# A minibinder for the molybdopterin synthase sulfur carrier subunit

The target was the molybdopterin synthase sulfur carrier subunit from Verrucomicrobiota: MHILYFAHARLAVGASEDSLFSAEPLTQDEFWHLLTCRHPALLSLQTSCRLSKNCHFLQTGQMIDPDDEVAILPPVSGG

The starting design was a minibinder of 69 residues: GLSPADERARNKQQLKDAIDSRKKINKILAAMAKSVKSTDGPDRSMFYSMVKYSGQLAQRIKDLKKALA

Let's begin with the site. The target offered a largely nonpolar surface formed by Phe6, Cys55, Phe57 and Leu73, continuing into its tail, from Pro74 to Gly79. Charged side chains bordered it, among them Arg10, Glu17 and Arg50.

The binder met this surface with two helices. On the first, Asp17 and Lys24 formed salt bridges, while Ile25, Ile28 and Met32 made nonpolar contacts. The second reached from Asp43, paired with target Arg50, through Met46 and Met50 to Tyr53. We'll compare each design with the running best, initially the starting sequence. All structures and changes in binding came from computation, and none was measured.

## The nonpolar surface and the target's tail

The first design changed binder Ile25 to Trp, and predicted affinity stayed about the same. From the first helix, isoleucine had rested against target Phe6, and the indole reached target Leu73 and Val76 as well. Elsewhere, contacts were both gained and lost. There was apparently room for a large ring, but no net benefit, so Ile25 stayed.

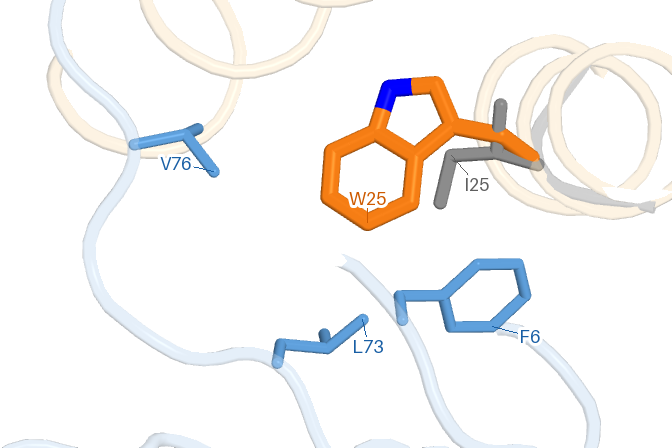
Binder Ile25 to Trp, with the old side chain in gray, the new one in orange, and target Phe6, Leu73 and Val76 in blue. The close-ups each come from a single predicted structure, whose polar contacts are dashed; some don't hold up in repeat predictions, and the text doesn't count them.

On the binder's second helix, Met46 to Ile came together with Met50 to Gly. This design underperformed badly in silico. Met46 had spanned target Arg50, Phe57, Leu73, Pro74 and Pro75, and Met50 had leaned on target Leu73. The variant could not be placed reliably on the target. Losing so much nonpolar reach was a plausible cause, as was glycine's tendency to loosen helices, but the mutations' effects could not be separated.

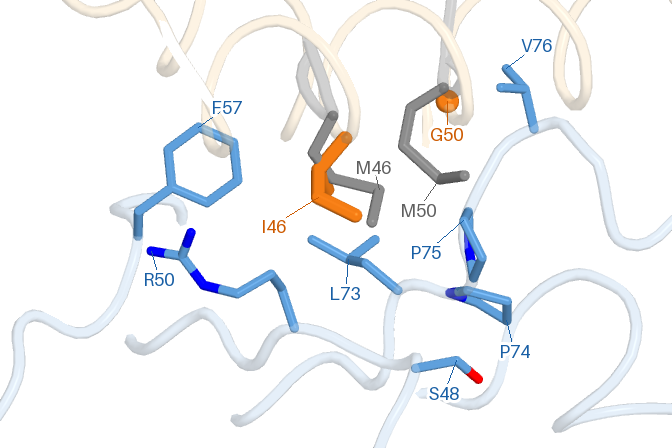
Binder Met46 to Ile and Met50 to Gly, with target residues including Arg50, Phe57 and Leu73.

The next design combined binder Met32 to Phe with Met46 to Trp, and the modelled interface deteriorated sharply. Met32, on the first helix, had touched target Cys55, His56 and Phe57, of which phenylalanine kept only Phe57. Trp46 held on to target Arg50, Phe57 and Leu73 but lost the tail prolines. One or both rigid rings may have followed this surface less well than flexible methionine.

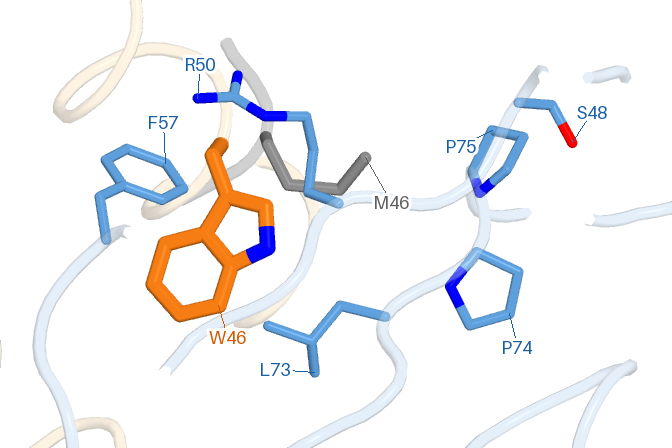
Binder Met46 to Trp, with target residues including Arg50, Phe57, Leu73, Pro74 and Pro75.

Binder Ser49 to Val, paired with Lys52 to Gln, performed on a par with the running best in silico. Both sat on the second helix, where Ser49 had hydrogen-bonded to the backbone of target Val76 and Lys52 had lain against target Gly78. Their replacements only grazed the tail. A new salt bridge from binder Asp20 to target Arg10 may have compensated, or the old contacts may have mattered little. Neither mutation was kept.

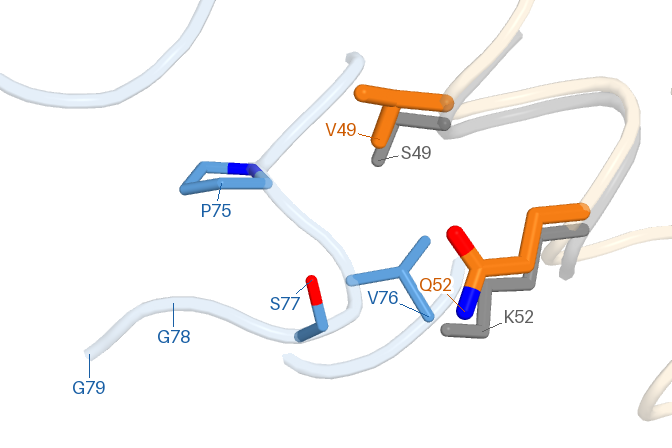
Binder Ser49 to Val and Lys52 to Gln, beside the target's tail from Pro75 to Gly79.

## The polar edge

Now to the binder's first helix, where Asp20 to Ser left predicted affinity essentially unchanged. The aspartate had sat near target Glu17, another negative charge, whereas serine made no lasting contact. You might have expected a gain from removing that repulsion, but it was perhaps weak at this edge of the site. Asp20 remained.

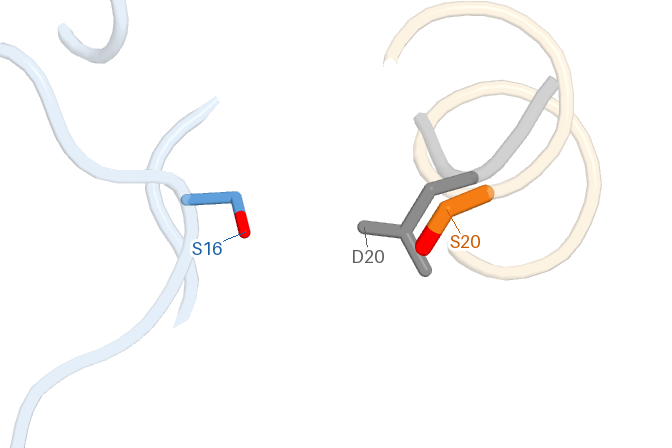
Binder Asp20 to Ser, near target Ser16.

One residue along, binder Ser21 to Thr neither improved nor degraded the modelled interface appreciably. Threonine preserved the hydrogen bond to target Arg10, as suits another hydroxyl side chain, and with its extra methyl group it also met target Phe6. That added contact was not enough to displace the running best.

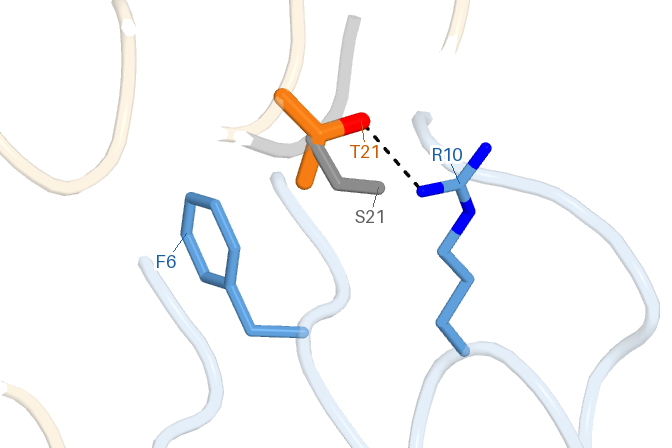
Binder Ser21 to Thr, with target Phe6 and Arg10.

## Around target Phe6, Leu73 and the tail

Binder Met46 to Phe, made alone, roughly matched the running best in silico. The ring covered the same target residues as methionine: Arg50, Phe57, Leu73, Pro74 and Pro75. Binder Ser49 lost its hydrogen bond to the tail, while binder Asp20 gained a salt bridge to target Arg10. So position 46 could accept an aromatic ring, although methionine was retained.

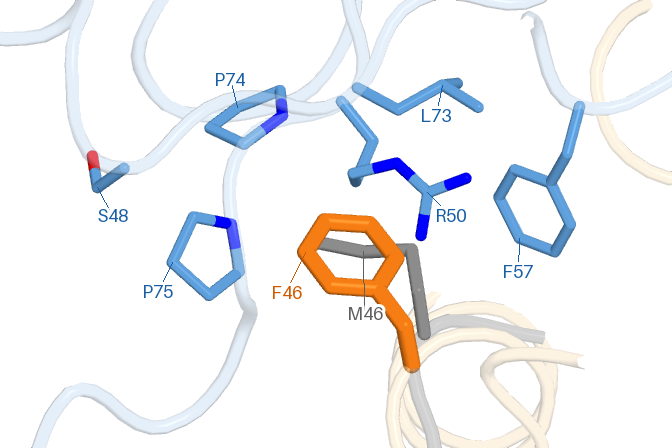
Binder Met46 to Phe, among target residues including Arg50, Phe57, Leu73 and Pro74.

With binder Ser49 to Trp, predicted affinity decreased. Serine's hydrogen bond to the backbone of target Val76 gave way to nonpolar contact with target Pro74, Pro75 and Val76, and binder Met46 lost touch with Pro74. Other designs had shed that hydrogen bond without penalty, so the indole's bulk seemed the likelier problem.

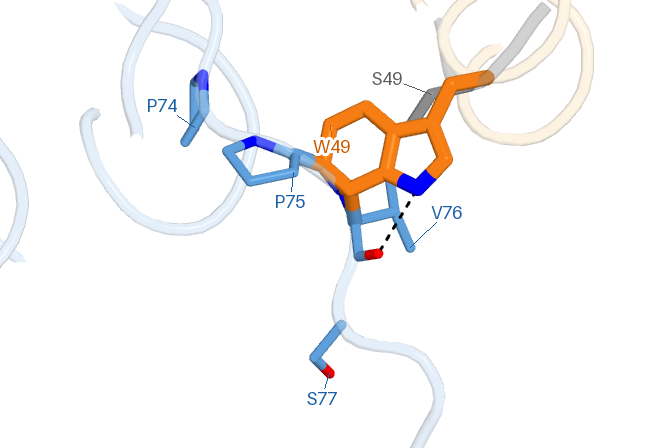
Binder Ser49 to Trp, alongside target Pro74, Pro75, Val76 and Ser77.

Back on the first helix, binder Ile25 to Phe underperformed in silico. The ring kept contact with target Phe6 and added Pro74, while binder Met46 came away from target Leu73 and Pro74. Size alone could not explain this, since the larger tryptophan had been tolerated. Perhaps the particular way phenylalanine settled disturbed the neighbouring helix's fit.

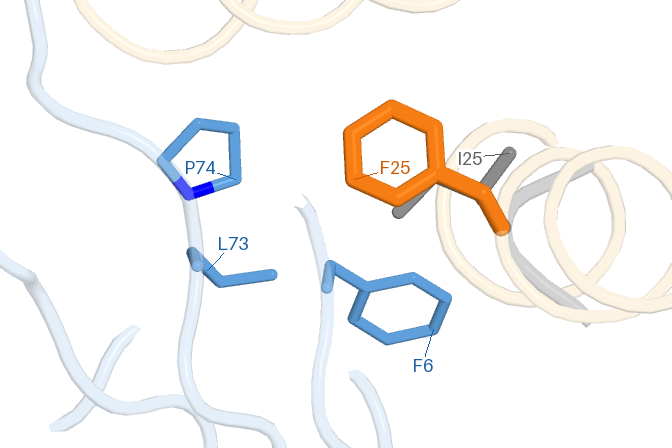
Binder Ile25 to Phe, with target Phe6, Leu73 and Pro74.

Then came binder Ser49 to Leu with Met50 to Tyr, and the modelled interface improved. Where methionine had touched only target Leu73, tyrosine also reached Val76 and hydrogen-bonded to the backbone of Pro74. Leu49 gave up serine's hydrogen bond and merely brushed the tail. Binder Met46 lost the tail prolines, and binder Asp20 paired with target Arg10.

Tyrosine's ring and hydroxyl looked well matched to a stretch of nonpolar side chains and exposed backbone, but the gain belonged to the pair. Both mutations were carried forward in the new running best.

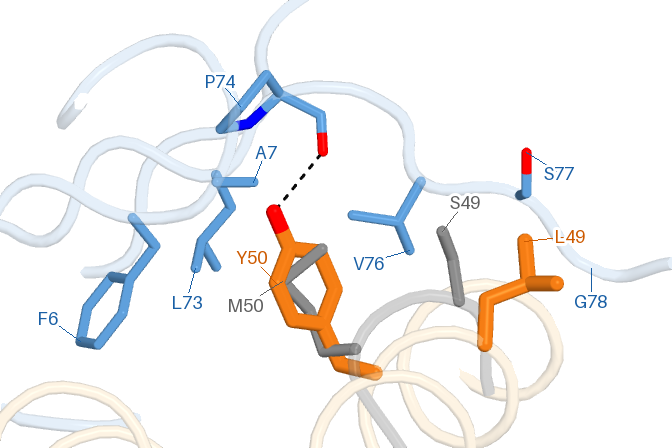
Binder Ser49 to Leu and Met50 to Tyr, with target residues including Leu73, Pro74, Val76 and Gly78.

On that background, binder Ile25 to Ala brought a large decrease in predicted affinity. Isoleucine had covered target Phe6, and with alanine no dependable binding arrangement emerged. A lone methyl group probably left too little side chain to fill this part of the interface.

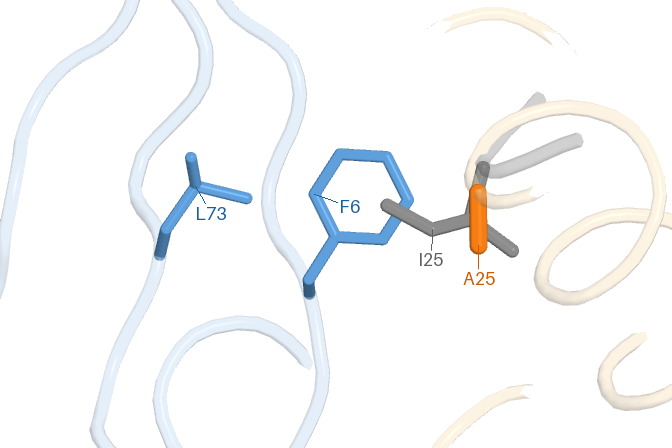
Binder Ile25 to Ala, with target Phe6 and Leu73.

Binder Met32 to Ala, together with Tyr53 to Asp, underperformed by a wide margin in silico. Met32 had contacted target Cys55 and Phe57. Tyr53 had lain against target Ala7 and Val76 and hydrogen-bonded to the Ala7 backbone. The variant's placement was too uncertain to assign new contacts. Either mutation could have been responsible, since both removed nonpolar surface and one also introduced a charge.

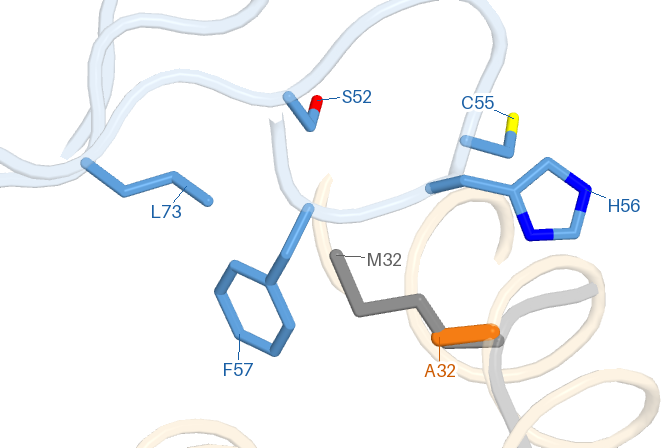
Binder Met32 to Ala, overlaid on the earlier design's pose, with target residues including Cys55, His56 and Phe57.

## The flank around target Cys55 and Phe57

Changing binder Phe47 to Leu, on the second helix, left predicted affinity about level. In the running best, phenylalanine made only glancing contact with target Phe57, and leucine did likewise. The aromatic ring therefore seemed dispensable, though Phe47 stayed.

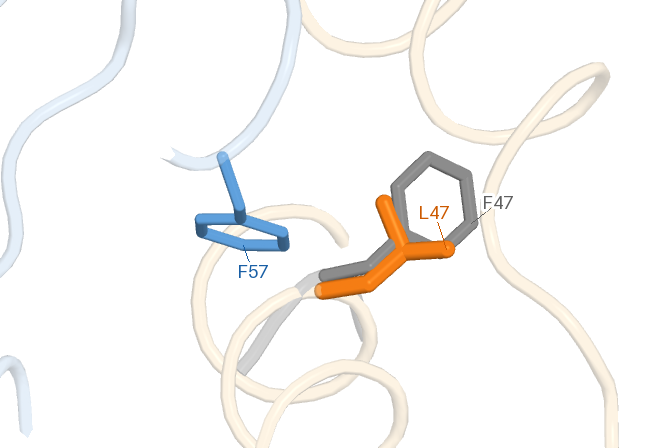
Binder Phe47 to Leu, next to target Phe57.

At the same position, Phe47 to Val made the modelled interface deteriorate severely. Valine had no persistent contact with the target, and the binder shifted, with its Asp17, Asp20 and Ser21 all losing interactions with target Arg10. The faint original contact hardly explained so large an effect. Phenylalanine and leucine may both have supported the binder's own helices in a way that short, beta-branched valine could not.

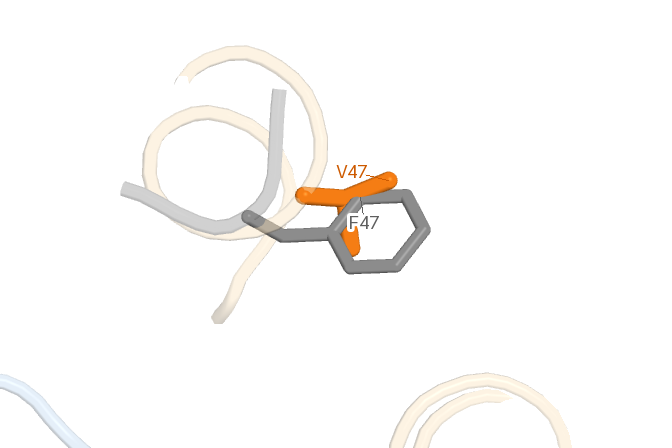
Binder Phe47 to Val, with the old binder superimposed on the new pose.

Next, binder Lys27 to Arg outperformed the running best in silico. This first-helix lysine had found no stable partner on the target, whereas arginine formed a salt bridge with target Glu69. The charge was the same, so the benefit probably came from arginine's longer reach and its broad guanidinium group, which pairs well with a carboxylate. Arg27 joined Leu49 and Tyr50 in the running best.

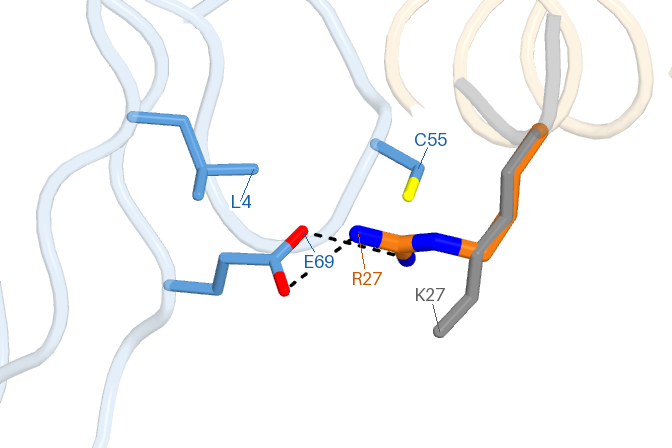
Binder Lys27 to Arg, with target Leu4, Cys55 and Glu69.

When binder Ile28 to Lys was combined with Met46 to Trp, predicted affinity decreased steeply. Ile28 had sat against target Phe6 and Cys55, and Met46 against target Arg50, Phe57 and Leu73. No trustworthy model of the new complex resulted. Burying lysine's charge could have been costly, but Trp46 had also featured in an earlier poor design and was never tried alone, so the cause stayed open.

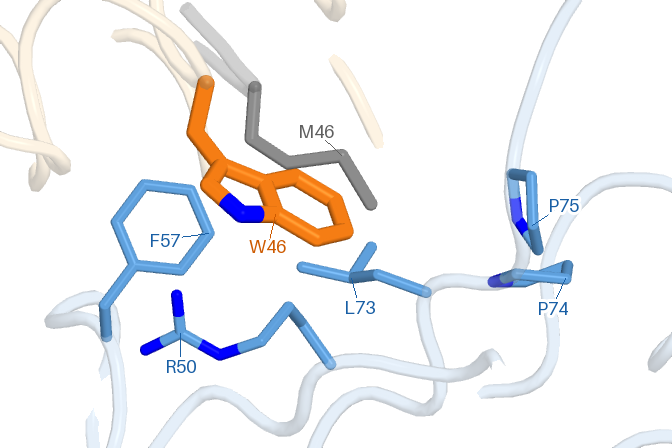
Binder Met46 to Trp, overlaid on the earlier design's pose, with target Arg50, Phe57, Leu73, Pro74 and Pro75.

In the loop between the binder's helices, Thr39 to Phe increased predicted affinity. Threonine had made no consistent contact, while phenylalanine settled against target Phe57. That meeting of aromatic rings apparently outweighed the losses nearby: binder Met32 left target His56, binder Met46 left target Arg50, and binder Asp43 lost its hydrogen bond to target Gln59. This design became the running best.

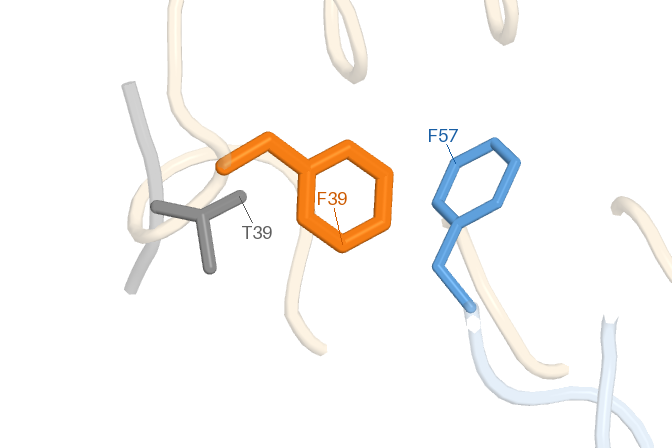
Binder Thr39 to Phe, beside target Phe57.

## The backbone of the tail

A design carrying binder Tyr50 to Asn and Lys52 to Ala underperformed in silico. Asparagine only skimmed target Leu73 and Pro74, without tyrosine's close packing or its backbone hydrogen bond. Lys52 had both touched target Gly78 and hydrogen-bonded to its backbone, and alanine did neither. Binder Met46 and Phe47 recovered some contacts, but seemingly too little to offset a looser hold on the tail. Each mutation's share was unresolved, and neither was kept.

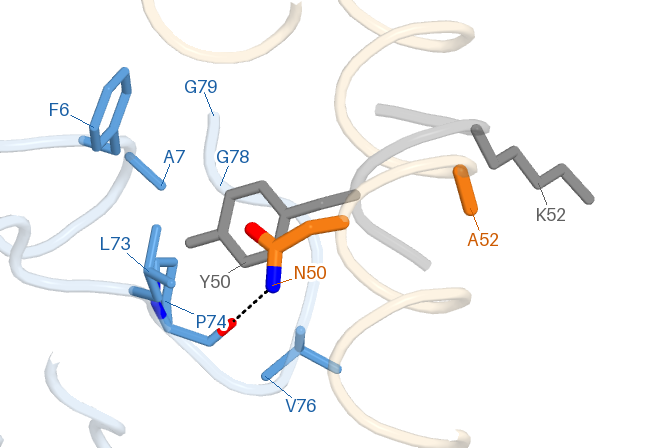
Binder Tyr50 to Asn and Lys52 to Ala, with target residues including Leu73, Pro74, Val76 and Gly78.

## The whole interface

The best design overall had this sequence: GLSPADERARNKQQLKDAIDSRKKINRILAAMAKSVKSFDGPDRSMFYLYVKYSGQLAQRIKDLKKALA

It carried Lys27 to Arg, Thr39 to Phe, Ser49 to Leu and Met50 to Tyr. It far outperformed the starting design in silico, and its interface was predicted with confidence.

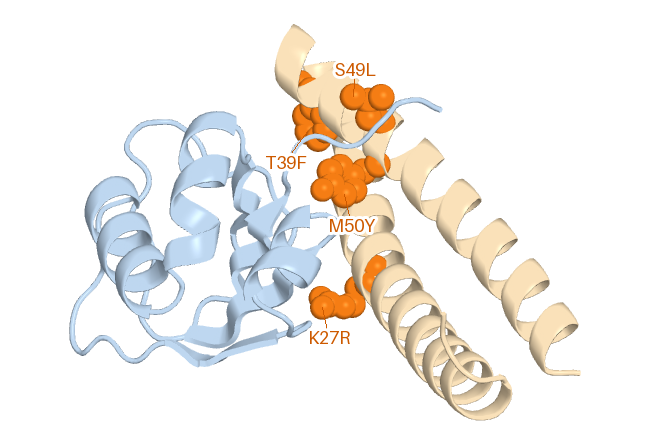
The final complex, with the target in pale blue, the binder in pale orange, and side chains that differ from the start as orange spheres.

So what did this target want from a binder? The predictions favored a nonpolar centre, with binder Ile25 and Ile28 on target Phe6, and binder Met32, Phe39 and Met46 around target Phe57. Tryptophan was tolerated at position 25 and phenylalanine at 46. Along the tail, they favored side chains that could both pack and hydrogen-bond to backbone: binder Tyr50, introduced with Leu49, and Lys52, although Gln52 was tolerated alongside Val49. Binder Tyr53 covered target Ala7 and Val76.

At the edges, the favored design had complementary charges, with binder Asp17, Lys24, Arg27 and Asp43 facing target Arg10, Glu17, Glu69 and Arg50, respectively. Binder position 47 called for a sizeable nonpolar residue, phenylalanine or leucine, even though it scarcely met the target.

The predictions argued against alanine or phenylalanine at binder position 25, valine at 47 and tryptophan at 49. On the weaker evidence of paired mutations, they also discouraged shrinking position 50, replacing Met32 with alanine or phenylalanine, putting isoleucine or tryptophan at 46, and placing a charge at 28 or 53.